# Antibody contacts on the exposed face of a lipoyl-binding domain

The target is a lipoyl-binding domain-containing protein from Candidatus Phytoplasma phoenicium, and the binder is an antibody Fv with one heavy and one light variable domain. All structures and binding outcomes here are computed from modelled interfaces; none is measured. Residues are numbered sequentially along each chain as shown.

Target sequence: MSQQIKFYEVVEGISEGTIISFKVKVGDTVQEGDSIVSIETDKVEVEIPSPQTGVITSILAKEGQVVQVGDLLAEIE

Starting binder, heavy and light chains: VH: QVQLVQSGGGVVQPRRSLRLSCAASGFTISDNFIHWVRQAPGKGLEWVAVINGPYDKIYYADSVKGRFTVSRDNSKNTLYLQMNSLRAEDTSVYYCARFFRFKLSGSGIAINGGTWGQGTLVTVSS VL: QPVLTQPPSASGSPGQRVTISCSGSSSNIGSYGVNWYQQLPGTAPKLLIYSNNKRPSGVPDRFSGSKSGTSASLAISGLQSEDEAVYYCAAADSSLSYGIVFGGGTKLTVL

Here is the predicted structure of the unmutated complex.
């Protein structure tokens, strides 16, 4: 199934973060729970996990980009 | 201020229905993971369901699958639990709760639950 | 549905250290981070520990957590009367899509 990977709230009250690095590239096969992207939020670095097992079909944000909760980061099938 | 306010509980007979409400303030339910967790009198916590707001998917515990339905009204920022075909074993305090789902470097998936509703008692008895 | 196993009760005197165990399997504690919740009488649960050993803001450092293999432990040092509560462990489980498996709860009595 095709899924969008979004930046969602991971620390209470923090609505933005900065993309540090993507841990995957287009074409990579990942398992559910594998780290997709590392994001720095107000002094805490977190990793957004894959919502499913599948293949990364797009990367929709750039390293260094400031993202808001709800922004698209990647897609997976 | 982040808050979940619940309503809709009560006493019902077996095989009847109830709908519980969980109204959120201070955050948007469609951007969050909101769970239903229940606790039978004198017993422990049991996970019931989750709506995965970011990915727009809903998952249920086997014990309620086919009988309970989660829905939401984004214009009211409110989550619902429709409980059909109620049984005595469904008697519980029902909580809605916002959990964060993420990973820290070197750890597996973690869940951080910061905001719980106040709980709503549902009693199923003849 | 999988459950995590906790002792039903524990006790200690003020100032002492108590530990509460939580036993699971490779499908939950063995693969995923462990949470601990405190539930005071008549209230909703409150998060004490997440990701095995992390404390949210506002939780005193006398609460600590650890994990080894498929088991986890909550330690409470400097025990206080207000620590009397029921404590639950919880984790994700590979059989539950985005679901949570809880322990049965441990009732802590402060003597």
């Amino acid at each position: 199934m095709s899924q969008q990977i979004k930046f969602y709230e991971v620390v209470e009250g923090i609505s933005e973060g900065t993309i540090i690095s993507f841990k995957v590239k287009v074409g990579d096969t990942v398992q559910e729970g594998d780290s997709i992207v590392s994001i720095e939020t107000d002094k805490v670095e977190v990793e957004i996990p894959s919502p499913q097992t599948g293949v990364i079909t797009s990367i929709l944000a750039k390293e260094g980009q400031v993202v808001q909760v709800g922004d698209l980061l990647a897609e997976i099938e | 201020q982040v808050q979940l306010v619940q309503s809709g509980g009560g006493v019902v007979q077996p095989r009847r229905s109830l709908r519980l409400s969980c109204a959120a303030s201070g955050f948007t339910i469609s951007d969050n993971f909101i769970h239903w967790v229940r606790q039978a009198p004198g017993k422990g916590l049991e996970w019931v369901a989750v709506i995965n707001g970011p990915y727009d998917k809903i998952y249920y515990a086997d014990s309620v699958k086919g009988r309970f339905t989660v829905s939401r009204d984004n214009s009211k920022n409110t989550l619902y639990l429709q409980m059909n075909s109620l049984r005595a074993e469904d008697t519980s305090v029902y909580y809605c709760a916002r959990f964060f789902r993420f990973k820290l470097s070197g750890s597996g998936i973690a869940i951080n639950g910061g905001t719980w509703g106040q709980g709503t008692l549902v009693t199923v008895s003849s | 549905q999988p459950v995590l196993t906790q002792p039903p009760s524990a006790s200690g005197s003020p100032g002492q250290r108590v530990t509460i165990s939580c036993s699971g399997s490779s499908s939950n504690i063995g693969s995923y981070g462990v949470n601990w919740y405190q539930q005071l009488p008549g209230t909703a649960p409150k998060l004490l520990i997440y990701s095995n050993n992390k404390r949210p803001s506002g939780v005193p450092d006398r609460f600590s957590g650890s994990k080894s293999g498929t088991s986890a432990s909550l330690a409470i040092s400097g025990l206080q009367s207000e620590d009397e509560a029921v404590y639950y462990c919880a984790a994700a489980d590979s059989s539950l899509s985005y679901g949570i498996v809880f322990g049965g709860g441990t009732k802590l009595t402060v003597l």

The site poses a mixed chemical problem. Greasy target residues (Y8, V10, V11, V69, P49, P51) lie among acids (E9, E12, E32, D34, E45, E47), with K6 adding a positive charge. A binder has to cover the first group while answering the charges of the second.

In the starting model the heavy chain does most of this work. F33, P54 and Y55 gather around target Y8, R98 pairs with E9 and E12, F100 and F102 cover V10, and K103 reaches S35 and E47. The light chain contributes Y98, next to P51.

## CDR-H2 and CDR-H3 around Y8 and the acidic loops

The sequence containing Y55->S, in heavy-chain CDR-H2, is predicted to bind the target more loosely. In the parent, Y55 packs against Q4, I5, Y8 and P51 of the target. The model gives no reliable placement for S55, so its new contacts cannot be read. A likely reason for the loss is that serine is too small to replace the broad aromatic ring. Y55 stays.

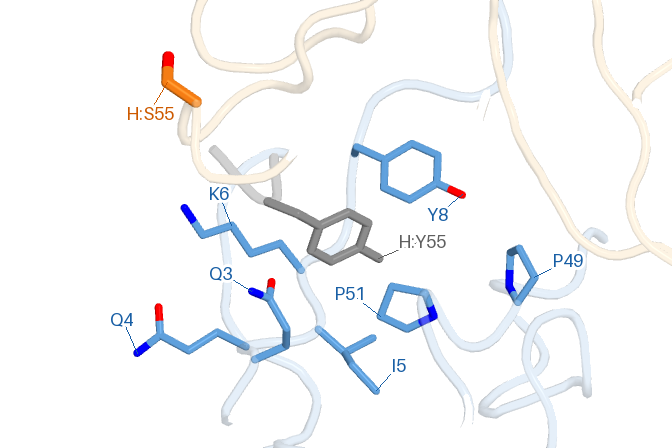
Heavy-chain Y55->S laid onto the earlier design's pose, with the old side chain in gray, the new one in orange and target residues Q3, Q4, I5, K6, Y8, P49 and P51 in blue. The close-ups each come from a single predicted structure, whose polar contacts are dashed; the description keeps to bonds found in a majority of the models.

Under K57->H, also in heavy-chain CDR-H2, predicted affinity for the target holds steady. K57 makes only marginal contact with target M1, Q3 and Q52, and H57 is just as peripheral, near Q3, P51 and Q52. Heavy-chain Y55 gains a hydrogen bond to the backbone of K6, with no predicted benefit. The parent keeps K57.

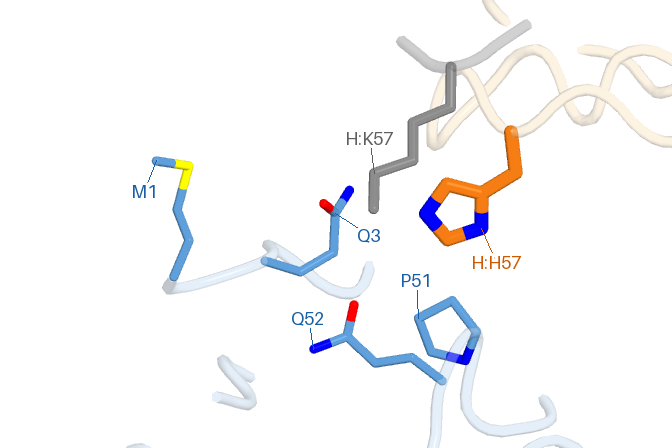
Heavy-chain K57->H near target residues M1, Q3, P51 and Q52.

Versus the parent, F100->L in heavy-chain CDR-H3 is predicted to bind equally well. F100 lies against target E9, V10 and E12; L100 keeps all three and adds V11. Both side chains are greasy, which probably explains why the swap is tolerated. Y55 again gains its bond to the K6 backbone without a predicted gain in affinity. F100 is retained.

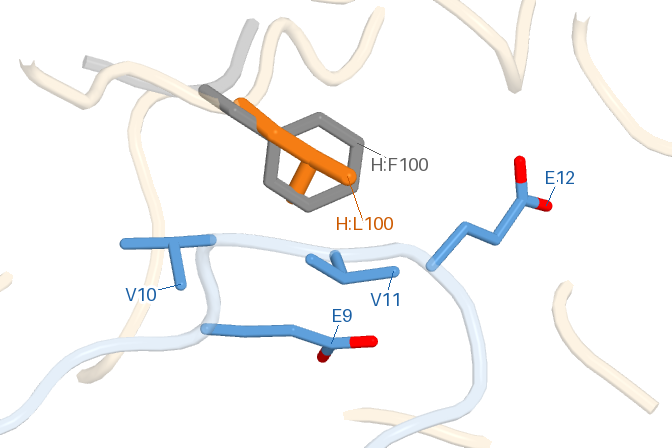
Heavy-chain F100->L near target residues E9, V10, V11 and E12.

The sequence containing P54->K, in heavy-chain CDR-H2, is expected to bind the target more loosely. P54 rests against target Y8, a compact contact between two greasy surfaces. K54 has no dependable modelled position. Lysine's charge probably makes it a poor stand-in beside the tyrosine. The parent is unchanged.

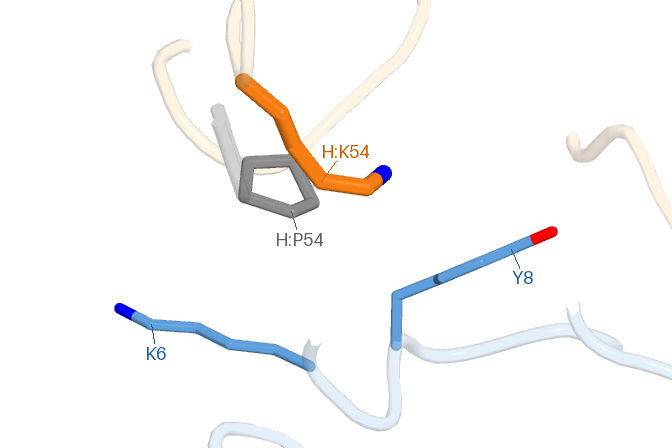
Heavy-chain P54->K near target residues K6 and Y8.

Under K103->P, in heavy-chain CDR-H3, predicted affinity for the target goes down. K103 hydrogen-bonds to target S35, pairs backbone to backbone with E47 and also packs against E47. P103 cannot be placed with confidence. Proline carries no positive charge to set against this acidic surface, a plausible cause of the loss. K103 stays.

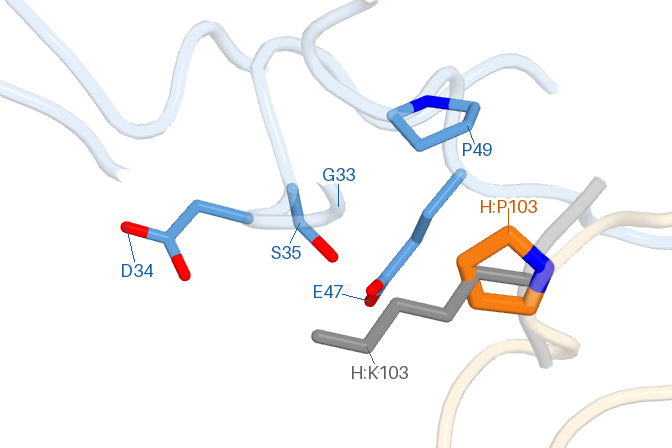
Heavy-chain K103->P near target residues G33, D34, S35, E47 and P49.

Versus the parent, R98->V in heavy-chain CDR-H3 is predicted to bind much worse. R98 forms salt bridges with target E9 and E12. The pose of V98 is uncertain, but an uncharged side chain cannot form a salt bridge at all, and that probably accounts for much of the drop. R98 remains in the parent.

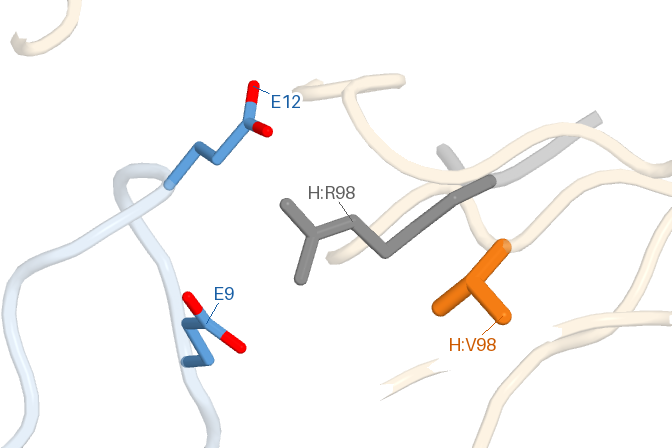
Heavy-chain R98->V near target residues E9 and E12.

The sequence containing P54->E, a second change at this CDR-H2 position, is predicted to bind the target more loosely. The parent's P54 still covers target Y8, while E54 has no trustworthy placement. Lysine and glutamate carry opposite charges, yet both are predicted to weaken binding, so charge itself may be the difficulty beside Y8. P54 is kept.

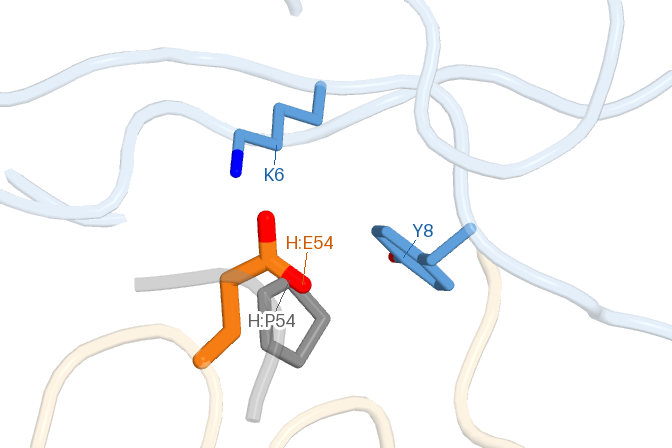
Heavy-chain P54->E near target residues K6 and Y8.

## CDR-H3 from its tip to its far end

Under A110->S, late in heavy-chain CDR-H3, predicted affinity for the target goes up by a large margin. Neither A110 nor S110 holds a steady contact with the target. The visible changes are at heavy-chain K103, which gains a hydrogen bond to the backbone of G33 and packing on P49 while giving up its packing on E47. The contacts do not show how residue 110 would cause this, so the gain is largely unexplained. S110 is carried forward in a new parent.

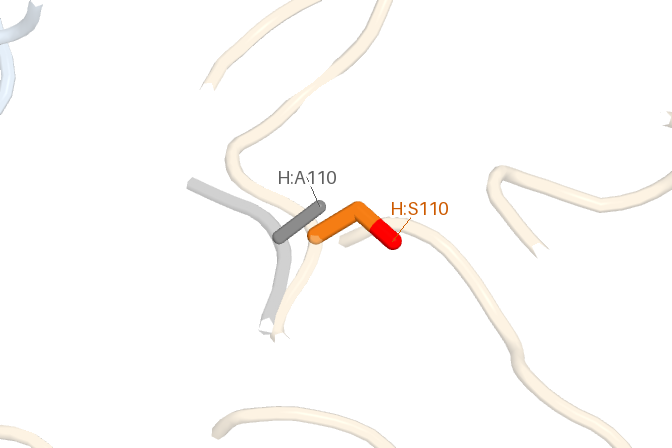
Heavy-chain A110->S, with no target residue close enough to be drawn.

Versus the new parent, L104->I in heavy-chain CDR-H3 is predicted to bind much worse. L104 only grazes target V44, E45 and V46, whereas I104 packs properly against V44. Elsewhere, R98 loses its salt bridge with E12 and K103 loses its packing on P49. Leucine and isoleucine are equally greasy and similar in size, so side-chain character does not explain the fall; the lost contacts may contribute. L104 stays.

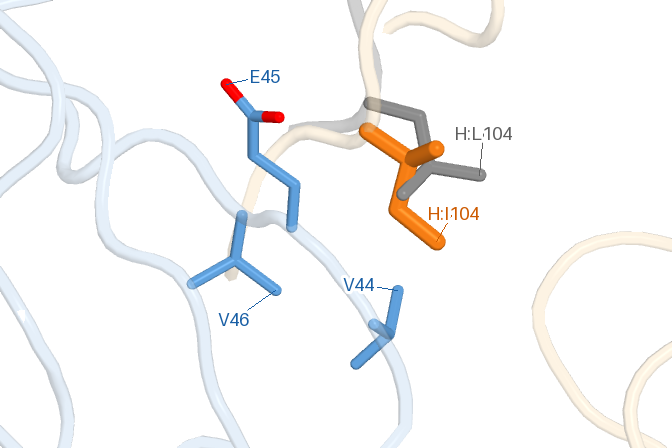
Heavy-chain L104->I near target residues V44, E45 and V46.

The sequence containing F100->H, in heavy-chain CDR-H3, is predicted to bind the target far more loosely. F100 now covers target E9, V10, V11 and E12. H100 packs on Y8 and E9 and hydrogen-bonds to the E9 backbone, but leaves both valines. Histidine is more polar than phenylalanine or the tolerated leucine, which may be why it suits this greasy patch less well. Heavy-chain S105 gains a hydrogen bond to E47, and K103 loses its bond to the G33 backbone. F100 is retained.

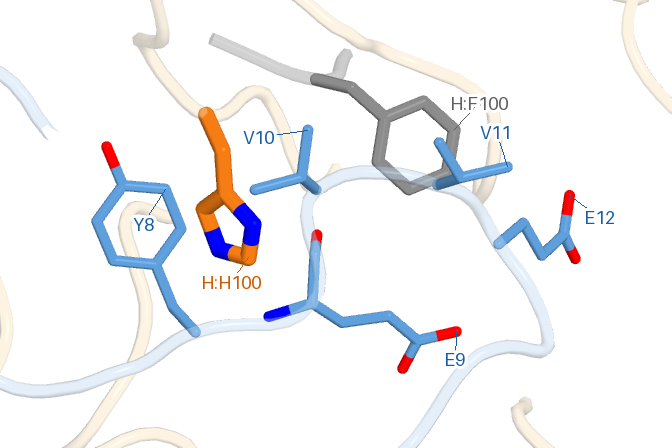
Heavy-chain F100->H near target residues Y8, E9, V10, V11 and E12.

## CDR-H2 beside Y8 and K6

Under Y55->W, in heavy-chain CDR-H2, predicted affinity for the target goes down. In the current parent, Y55 packs on target Q3, Y8 and P51 and hydrogen-bonds to the K6 backbone. W55 keeps the packing but not that bond, and K103 loses its contact with P49. Tryptophan lacks tyrosine's hydroxyl group, a possible reason for the loss, although gaining the same bond brought no predicted benefit in earlier variants. Y55 stays.

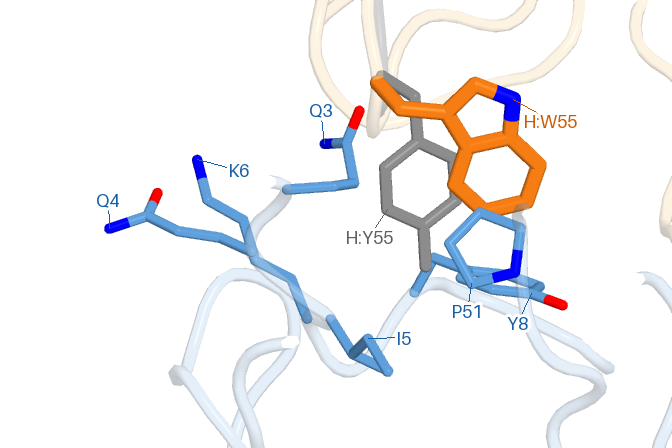
Heavy-chain Y55->W near target residues Q3, Q4, I5, K6, Y8 and P51.

Versus the parent, P54->D in heavy-chain CDR-H2 is predicted to bind much worse. D54 exchanges the packing on target Y8 for a salt bridge with K6, and light-chain Y98 gains a hydrogen bond to E32. Against that, heavy-chain F33 leaves Y8, and K103 loses its contacts with the G33 backbone and P49. One new charge pair apparently does not repay the lost greasy contact. P54 is kept.

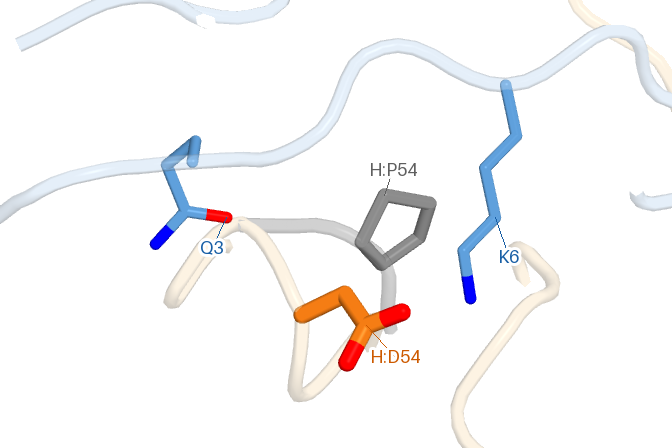
Heavy-chain P54->D, with the old binder laid onto the new pose, near target residues Q3 and K6.

## CDR-H1 beside Y8

The sequence containing F33->I, in heavy-chain CDR-H1, is predicted to bind the target more loosely. F33 packs on target Y8; I33 has no steady contact with the target, and R98 loses its salt bridge with E12. Isoleucine is greasy but not aromatic, so it may be a weaker partner for the tyrosine ring. F33 remains.

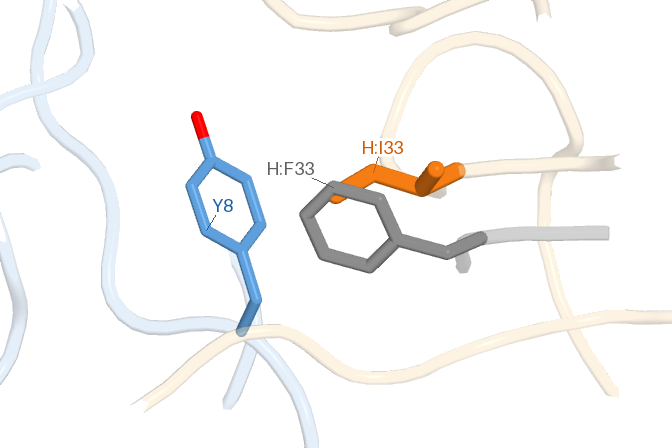
Heavy-chain F33->I near target residue Y8.

Under F33->M, at the same position, predicted affinity for the target goes down sharply. M33 also fails to hold Y8, and P54 loses its grip there too. K103 gains packing and a salt bridge with E47, and L104 packs on V44, but K103 gives up the G33 backbone and P49. Methionine, like isoleucine, offers no aromatic ring, which is consistent with both losses. F33 stays.

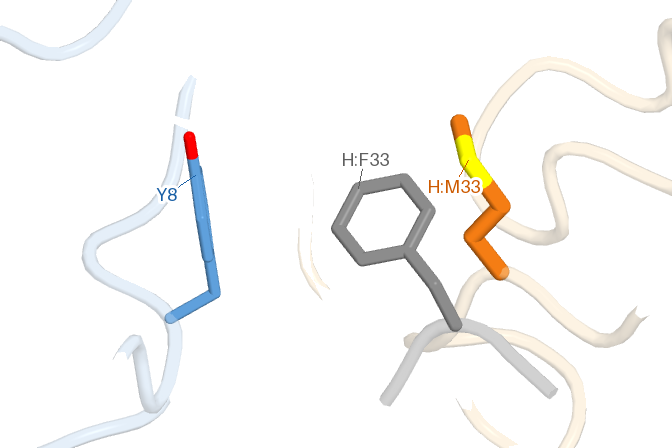
Heavy-chain F33->M near target residue Y8.

## CDR-L3 near P51 and E32

Versus the parent, Y98->E in light-chain CDR-L3 is predicted to bind better. Y98 hydrogen-bonds to the backbone of target P51, while E98 sits close to E32, a like charge that would normally be unfavorable. Heavy-chain P54 gains a hydrogen bond from its backbone to K6, and K57 gains one to the P51 backbone; K103 loses its packing on P49. The new bonds may offset the repulsion, but the contacts at residue 98 do not explain the gain. E98 joins S110 in the parent.

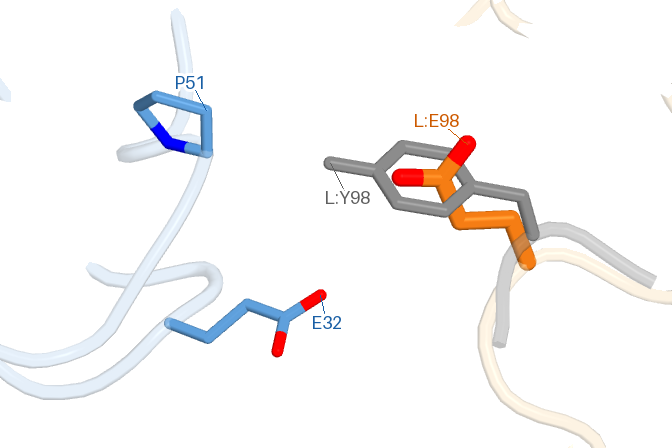
Light-chain Y98->E near target residues E32 and P51.

## CDR-H1 near K6 and E9

The sequence containing D31->N, in heavy-chain CDR-H1, is predicted to bind the target more tightly. D31 makes only slight contact with target Y8. N31 hydrogen-bonds to K6, pairs backbone to backbone with E9 and packs on V69. Nearby, S30 gains a backbone hydrogen bond to K6 and N32 both bonds to and packs on E9, while P54 loses its backbone bond to K6. Removing a negative charge near acidic E9 may help. N31 is carried forward.

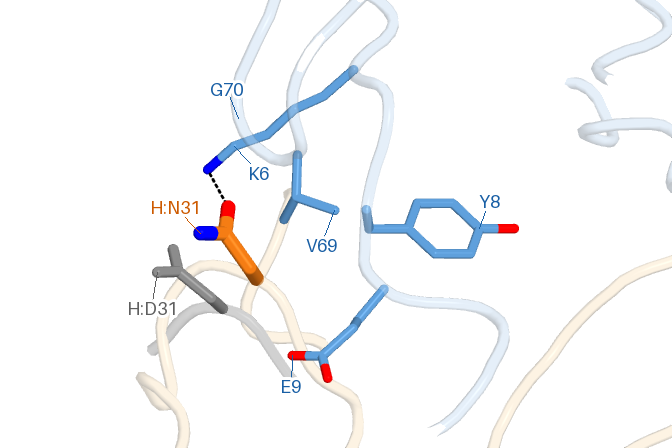
Heavy-chain D31->N near target residues K6, Y8, E9, V69 and G70.

## The assembled interface

The best design overall combines heavy-chain A110->S and D31->N with light-chain Y98->E, and is predicted to bind far better than the starting binder.

Final binder, heavy and light chains: VH: QVQLVQSGGGVVQPRRSLRLSCAASGFTISNNFIHWVRQAPGKGLEWVAVINGPYDKIYYADSVKGRFTVSRDNSKNTLYLQMNSLRAEDTSVYYCARFFRFKLSGSGISINGGTWGQGTLVTVSS VL: QPVLTQPPSASGSPGQRVTISCSGSSSNIGSYGVNWYQQLPGTAPKLLIYSNNKRPSGVPDRFSGSKSGTSASLAISGLQSEDEAVYYCAAADSSLSEGIVFGGGTKLTVL

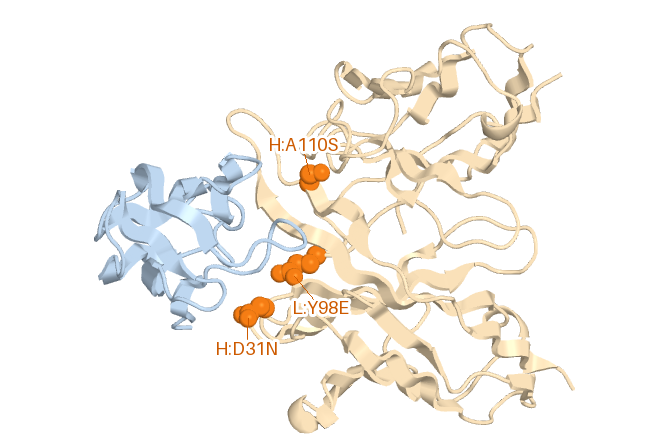
The whole final complex, with the target in pale blue, the binder in pale orange and the side chains that differ from the start as orange spheres.

## What this target wants from a binder

The predictions favor a greasy, partly aromatic heavy-chain cluster around target Y8. Position 33 favors phenylalanine over isoleucine or methionine, and position 55 favors tyrosine over serine or tryptophan. Position 54 favors proline over lysine, glutamate or aspartate, even when aspartate finds K6; other greasy residues are untested there. Position 100 needs a greasy side chain over V10 and V11: phenylalanine and leucine look equivalent, histidine much poorer.

Positive charge belongs opposite the acids. R98 pairs with E9, and K103 reaches S35 and the backbones of G33 and E47; the single replacement tried at each, valine and proline, is predicted to be costly. At position 31, neutral asparagine is favored over aspartate.

Other preferences are clearer than their causes. Position 104 favors leucine over isoleucine, position 110 serine over alanine, and light-chain position 98 glutamate over tyrosine despite nearby E32. That last result does not make acids generally welcome near this surface.

What to avoid is charge against Y8, polarity over the valines, and loss of the arginine. Counting contacts is also unsafe: K103 loses its packing on P49 in several weaker variants, but also in the improved Y98->E.